The target was the Hpt domain-containing protein from Dyella.

Target sequence: MRPVPAHRSSLIHSAEAREIFISGCEADLKVIRRAQRSRDKDSLFRRLHALRGALIVFGETETAVLCEHAEEDLRRHSVSTCAATLRHFEEAIRAVIEIYKRCHGCDGARRRDQQTGRDRL

Starting minibinder sequence: ERERREVRFEIEFILRFVRELRRRIAKRDDDDEESNDNVRQALEEVIEILEEYAPGNPDARRLLREAKDMDDDDLLDVLELLIEIAEILIEHV

Folding the sequences together gives this model.
Amino acid sequence: MRPVPAHRSSLIHSAEAREIFISGCEADLKVIRRAQRSRDKDSLFRRLHALRGALIVFGETETAVLCEHAEEDLRRHSVSTCAATLRHFEEAIRAVIEIYKRCHGCDGARRRDQQTGRDRL
Amino acid sequence: ERERREVRFEIEFILRFVRELRRRIAKRDDDDEESNDNVRQALEEVIEILEEYAPGNPDARRLLREAKDMDDDDLLDVLELLIEIAEILIEHV
């Protein structure tokens, strides 16, 4: 099968795009935690669906697969039964978020670098 | 079928992304050139992504050509056009 073109990695180079990704994912993860506590499957599906789209566009293929696995697990089992799968996905996407926050183009990192000056060349 | 679902996920995210970007640009008190350059870079990438899904949709292709021809200074106008394009493409997925 032909692989998907790699052009989607270009959005990751935009500081504005990374900021939107970070803030959107963090908001969705808050909703996911709330939906887990209340066992609200519909809310979980909607948030996982949105996160998968973001992960695909940003080229985070491995994490997108974990998101898909969580969606499939929720289709077949209760929220309580899916807790480990959801935790695994949450850990993976938080790792992605942390990497993006440390990128030079991230708005927060850009402001901090400008205030403290640059000590690495 | 699976490729069609992935296309829908991508276009849905692009629409959400462009709407959020429009909201942020409309709320800015001042522009700096570095921020505008980052936005232009993101818009160029969005156009390339949407062009991948435009074959078979003459309205989307025409609007994408218009977006590529627009002045770099009119970021909000480009964003409005990209939102329209994404909405057209979602209807055909």

All structures and outcomes described here were computed, and none was measured experimentally.

## Candidate 1

The binder mutations E45Y + I49M, both in helix 2, were predicted to reduce affinity relative to the starting sequence, the first working design. Binder E45 had rested against target S10 and L11, whereas tyrosine kept only L11. Methionine exchanged a glancing contact with target L11 for packing against V57. Neither change could be blamed separately.

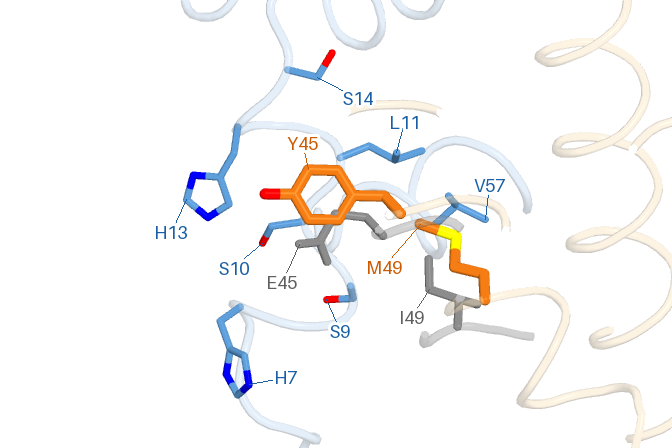
E45Y + I49M near target S10, L11 and V57, with old side chains gray, new ones orange and target residues blue. The close-ups each come from a single predicted structure, whose polar contacts are dashed; the text goes by what most predictions agree on, which may be fewer bonds.

## Candidate 2

F17R + E20M was flagged as probably far looser than the working design, and no reliable complex emerged. In binder helix 1, F17 had nestled against target L11, A17 and I20, and E20 against I20. Placing a charge on that nonpolar patch was a plausible cause.

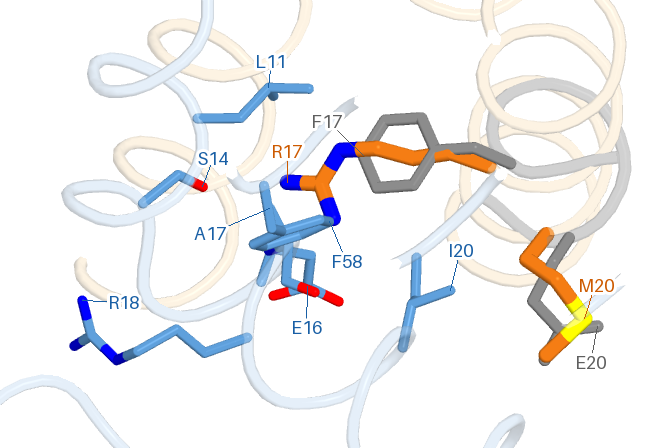
F17R + E20M laid onto the earlier pose, near target L11, A17 and I20.

## Candidate 3

For E6V + F9E + L21N + E45S, the predicted outcome was a large loss of affinity, with no dependable binding geometry. Binder E6 had lacked a steady partner, but F9 had covered target H49, R52 and I56, L21 had met E16 and I20, and E45 had met S10 and L11. Smaller polar replacements probably sacrificed packing.

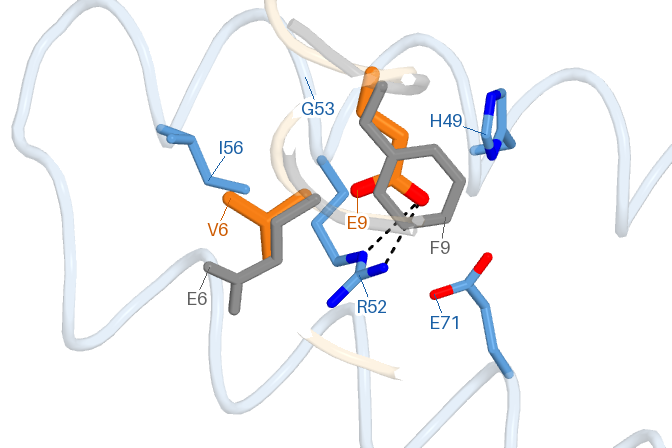
F9E and E6V near target H49, R52 and I56.

## Candidate 4

Once R24W + E45R was made, the binder was expected to grip far more loosely and could not be placed reliably. Binder R24 had formed a salt bridge with target E19, hydrogen-bonded to S23 and leaned on I20. Tryptophan could not supply that salt bridge, although the charge reversal beside target S10 and L11 may also have mattered.

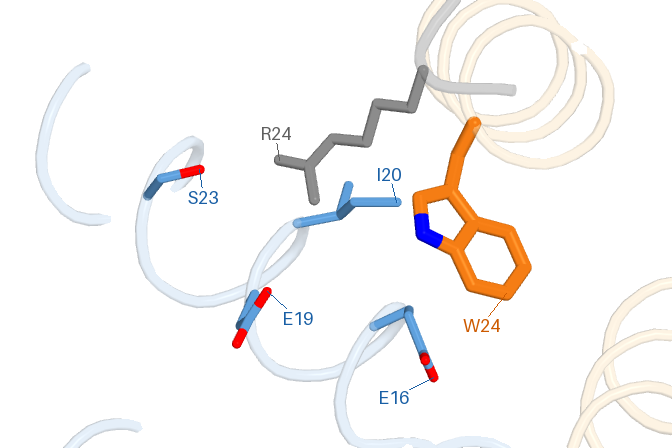
R24W near target E19, I20 and S23.

## Candidate 5

Next came F9N + A42H, predicted to worsen binding greatly and leaving the pose uncertain. Asparagine removed the binder's ring from target H49, R52 and I56. Histidine may have crowded target L11 and S14, which the small binder A42 had only brushed.

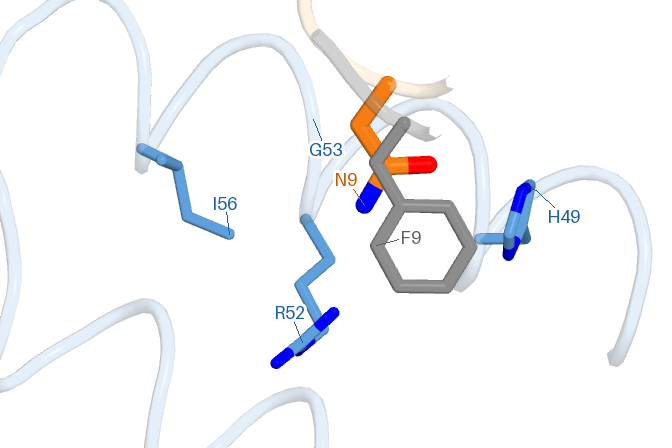
F9N near target H49, R52 and I56.

## Candidate 6

F9Y + F13S + F17M + R24Y was annotated as strongly affinity-reducing in the prediction, with no trustworthy pose. Binder F13 had lain across target G53, A54, V57 and F58, a nonpolar surface that serine could hardly cover. The ring at binder 17 and the charge at 24 disappeared too, so no single mutation could be judged.

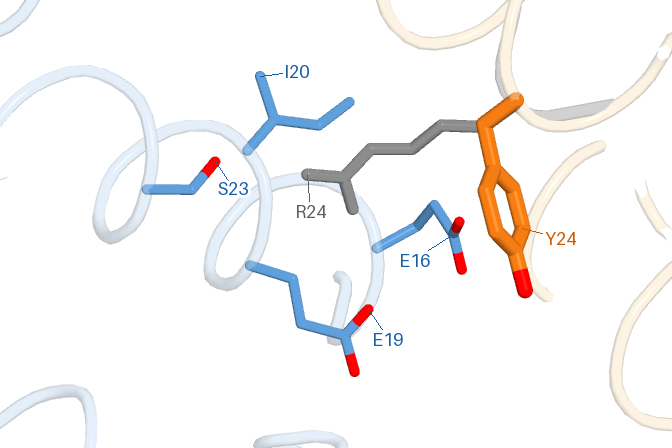
R24Y laid onto the earlier pose, near target E19, I20 and S23.

## Candidate 7

F13Y + L21K was flagged as probably looser than the working design. Binder Y13 retained the phenylalanine's partners, target G53, A54, V57 and F58. Binder K21 still reached target I20 and replaced leucine's packing against E16 with a salt bridge. These contacts did not explain the decline.

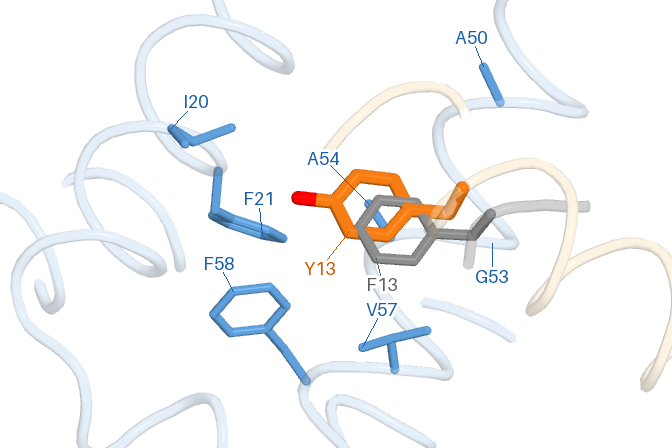
F13Y near target G53, A54, V57 and F58.

## Candidate 8

For E20F + V39I, the prediction was a large loss of affinity, without a credible docked arrangement. Binder E20 had rested on target I20, while V39 had no steady partner. Extra bulk may have disturbed the fit at either position.

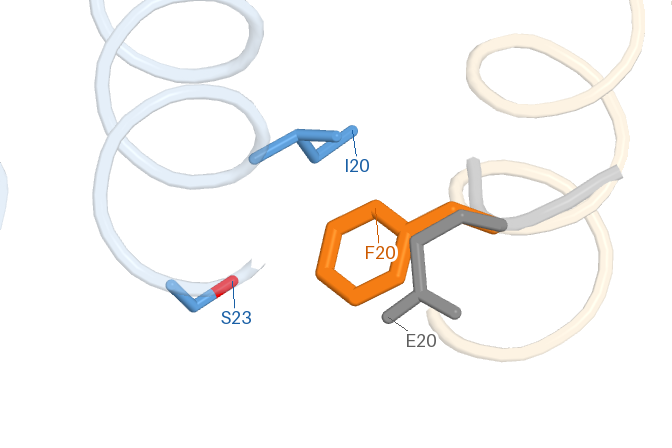
E20F laid onto the earlier pose, near target I20 and S23.

## Candidate 9

With N38S + Q41T in helix 2, the binder was expected to grip far more tightly. Binder N38 had only grazed target S14 and E16. Serine hydrogen-bonded to S14 and to the target backbone at A15 and E16, and its own backbone also bonded to S14. Binder T41 settled against target S14, where glutamine had merely brushed H13, and binder S35 gained a hydrogen bond to target E16.

Short side chains probably let the helix approach closely enough to satisfy these polar groups. This candidate became the working design.

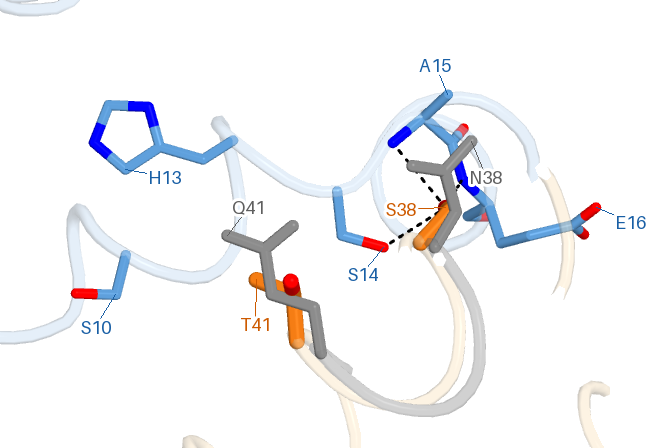
N38S + Q41T near target H13, S14, A15 and E16.

## Candidate 10

Then came E10D + R24K, predicted to worsen binding greatly. Binder E10 had lain against target I56 and V57, but aspartate only skimmed G53 and I56. Binder K24 kept arginine's contact with target I20, reached E16 and formed a salt bridge with E19. However, binder S38 lost its hydrogen bonds to target S14 and A15, which may have outweighed those gains.

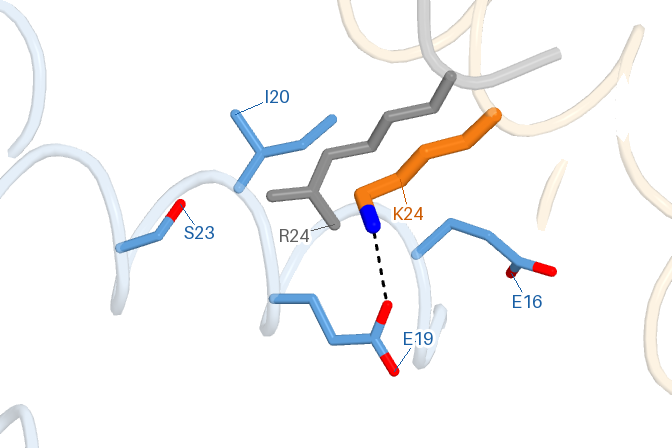
R24K near target E16, E19 and I20.

## Candidate 11

The predicted annotation for E10D + L21R was strongly affinity-reducing, and the binder found no convincing placement. Aspartate again drew the charge at binder 10 closer to the helix, beside target I56 and V57. Arginine replaced a nonpolar contact with target I20. Either could have been costly.

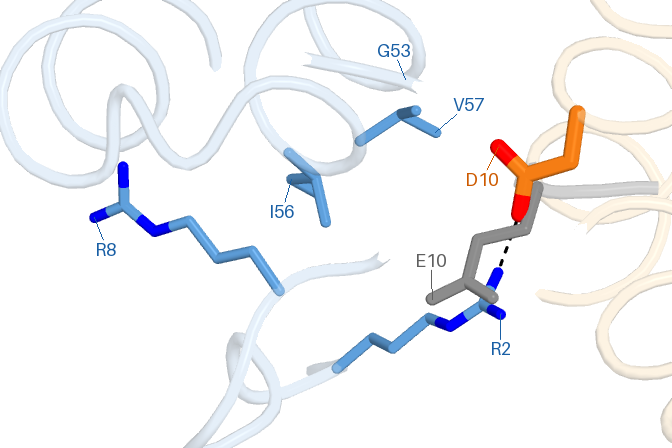
E10D near target G53, I56 and V57.

## Candidate 12

E12P + I49L was flagged as probably indistinguishable from the working design. Proline lost binder E12's hydrogen bond to target H49. Leucine traded isoleucine's packing against target R8 for light contacts with L11 and V57. The lost interactions seemed dispensable, even with a proline in helix 1, and the pair was not kept.

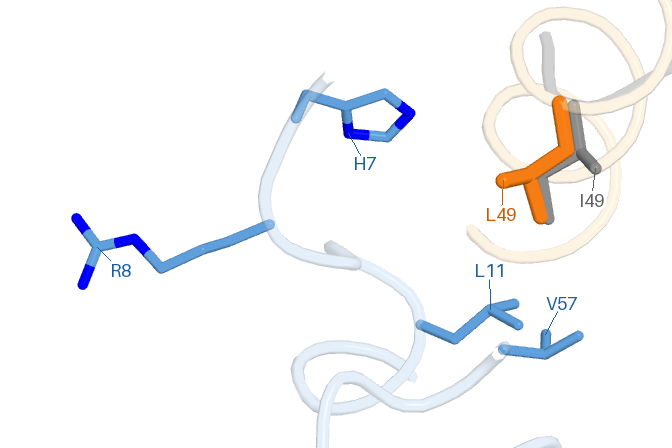
I49L near target R8, L11 and V57.

## Candidate 13

For R16I + E45D, the predicted outcome was a large loss of affinity. Isoleucine lost binder R16's contact with target A50, and the shorter D45 scarcely reached target S10 and L11. Binder S38 again lost its bonds to target S14 and A15, suggesting that the network was sensitive to changes elsewhere.

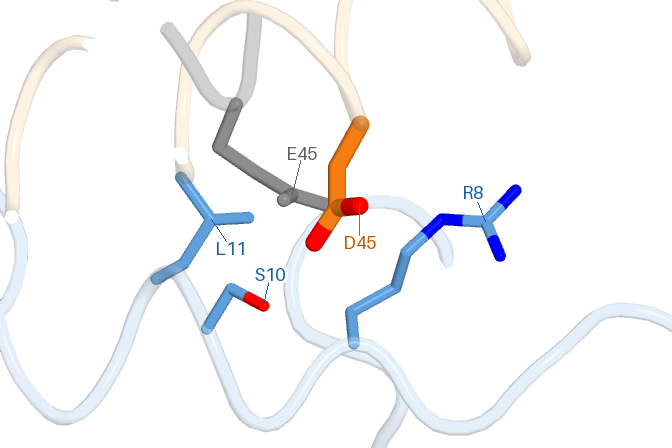
E45D near target S10 and L11.

## Candidate 14

Once F9Y + F13Y was made, the binder was expected to hold the target more tightly. Binder Y9 preserved the ring contacts with target H49, R52 and I56, added G53, and hydrogen-bonded to R52 and E71. Binder Y13 kept the same partners as phenylalanine.

The new contacts pointed to position 9, where tyrosine suited a partly polar site, though neither mutation was tested alone. Both had appeared in weaker candidates, perhaps masked by their companions. The pair entered the working design.

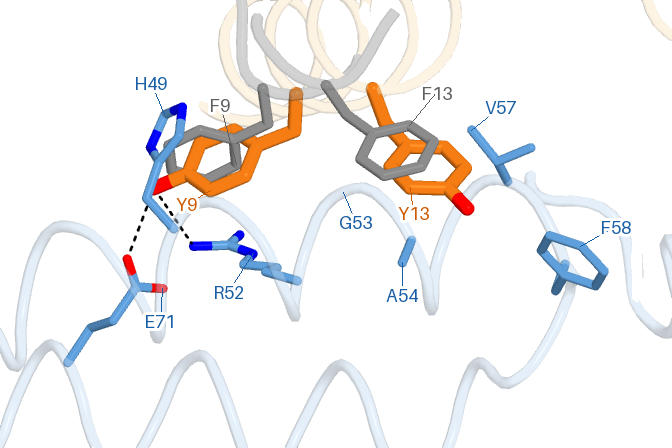
F13Y + F9Y near target H49, R52, V57, F58 and E71.

## Candidate 15

Next was R5E + E6I + E10A + D77K, predicted to improve binding. Binder R5 had no steady partner in the working design, whereas E5 formed a salt bridge with target R52, despite lying near the like-charged E68. Binder I6 kept the contact with target I56, now with a nonpolar side chain. Binder A10 gave up a salt bridge to target R8 and most packing on I56 and V57. Position 77, in helix 4, stayed clear of the target.

Binder Y9 also gained a hydrogen bond to target H49 and packing against E71. Less negative charge beside target I56 and V57 may have helped, which would fit the poor results with D10. All four mutations were carried forward.

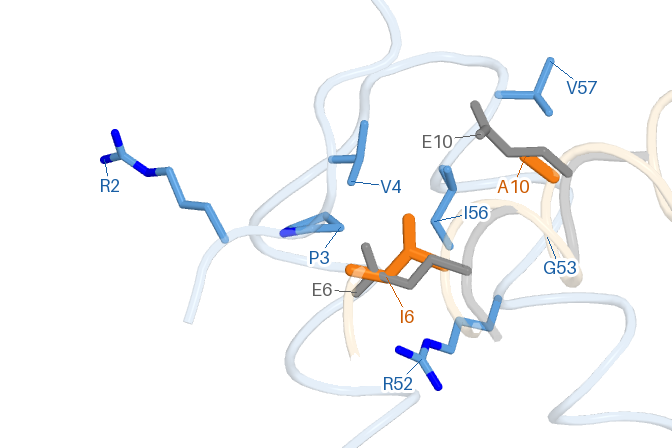
E10A and E6I near target G53, I56 and V57.

## Candidate 16

R2L + T41Y was annotated as affinity-neutral in the prediction and was not retained. Leucine lost binder R2's salt bridge with target E68 but also its unfavorable proximity to R52. Binder Y41 left target S14 for S10 and H13, hydrogen-bonding to the S10 backbone, while binder Y9 lost its bond to target E71. Gains and losses apparently balanced.

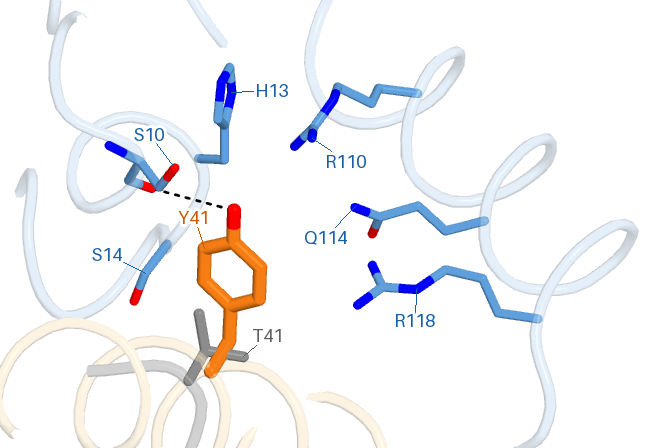
T41Y near target S10, H13 and S14.

## Candidate 17

E3I + R16E was flagged as probably level with the working design, which stayed unchanged. Binder position 3 had no steady target contact before or after. Glutamate lost binder R16's packing against target A50 and its hydrogen bond to that backbone. This tolerance suggested that E45D had been the greater liability in candidate 13.

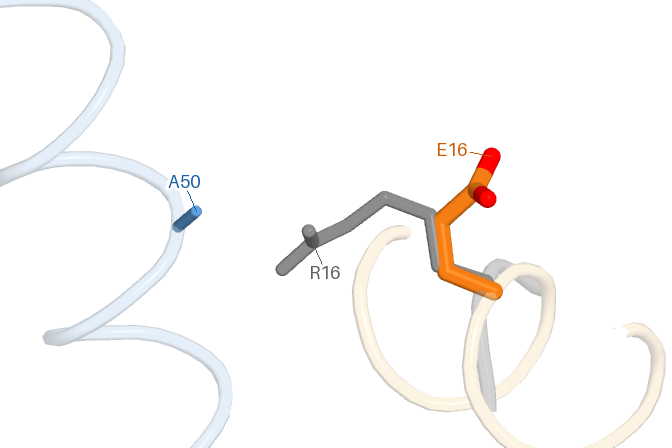
R16E near target A50.

## Candidate 18

For Y9T + Y13M + E45Y + E48R, the predicted outcome was a large loss of affinity, and the pose shifted. Binder T9 kept only packing against target H49, losing tyrosine's hydrogen bonds and broad coverage. Binder M13 gained target A50 but lost F58. Binder Y45 still met target S10 and L11, and position 48 remained without a partner. Removing both rings probably undermined the seating of helix 1.

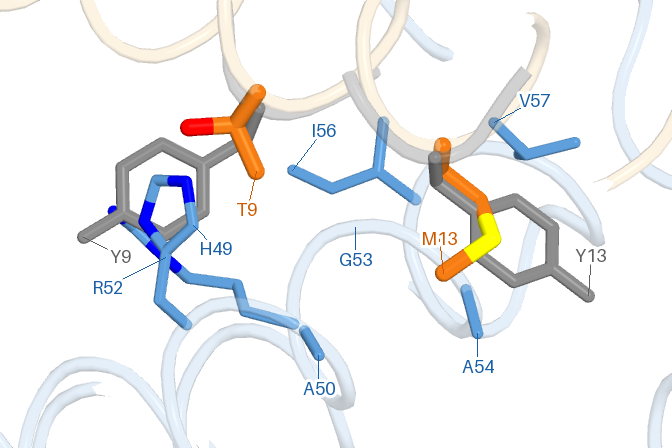
Y13M and Y9T near target H49, R52, G53, I56 and V57.

## What the predictions favored

The best design was candidate 15, carrying R5E + E6I + F9Y + E10A + F13Y + N38S + Q41T + D77K. It had a confidently modelled interface and was predicted to bind far better than the start.

Final sequence: EREREIVRYAIEYILRFVRELRRRIAKRDDDDEESNDSVRTALEEVIEILEEYAPGNPDARRLLREAKDMDDDDLLKVLELLIEIAEILIEHV

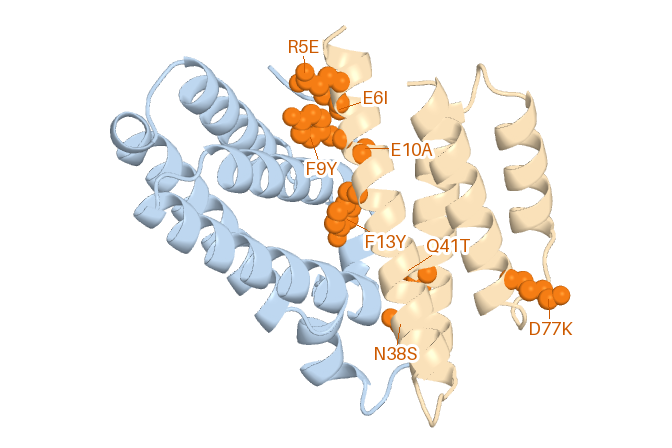
The final complex, with the target pale blue, the binder pale orange and side chains differing from the start as orange spheres.

On binder helix 1, the predictions favored aromatic rings: tyrosine at 9 for packing and hydrogen bonds around target H49, R52 and E71, tyrosine or phenylalanine at 13 over G53, A54, V57 and F58, and phenylalanine at 17 against L11, A17 and I20. As a group, an acid at binder 5 facing target R52 and nonpolar residues at 6 and 10 also fared well. On helix 2, the predictions favored small hydroxyl-bearing residues, serine at 38 with threonine at 41, against target S14 to E16.

Binder positions 12 and 16 appeared more forgiving. Although mutations were only tested in combination, the predictions argued against removing the rings, placing aspartate at 10, or replacing binder E20, L21, R24 or E45. Even a new salt bridge did not rescue a candidate that lost most of the hydrogen bonding at binder S38.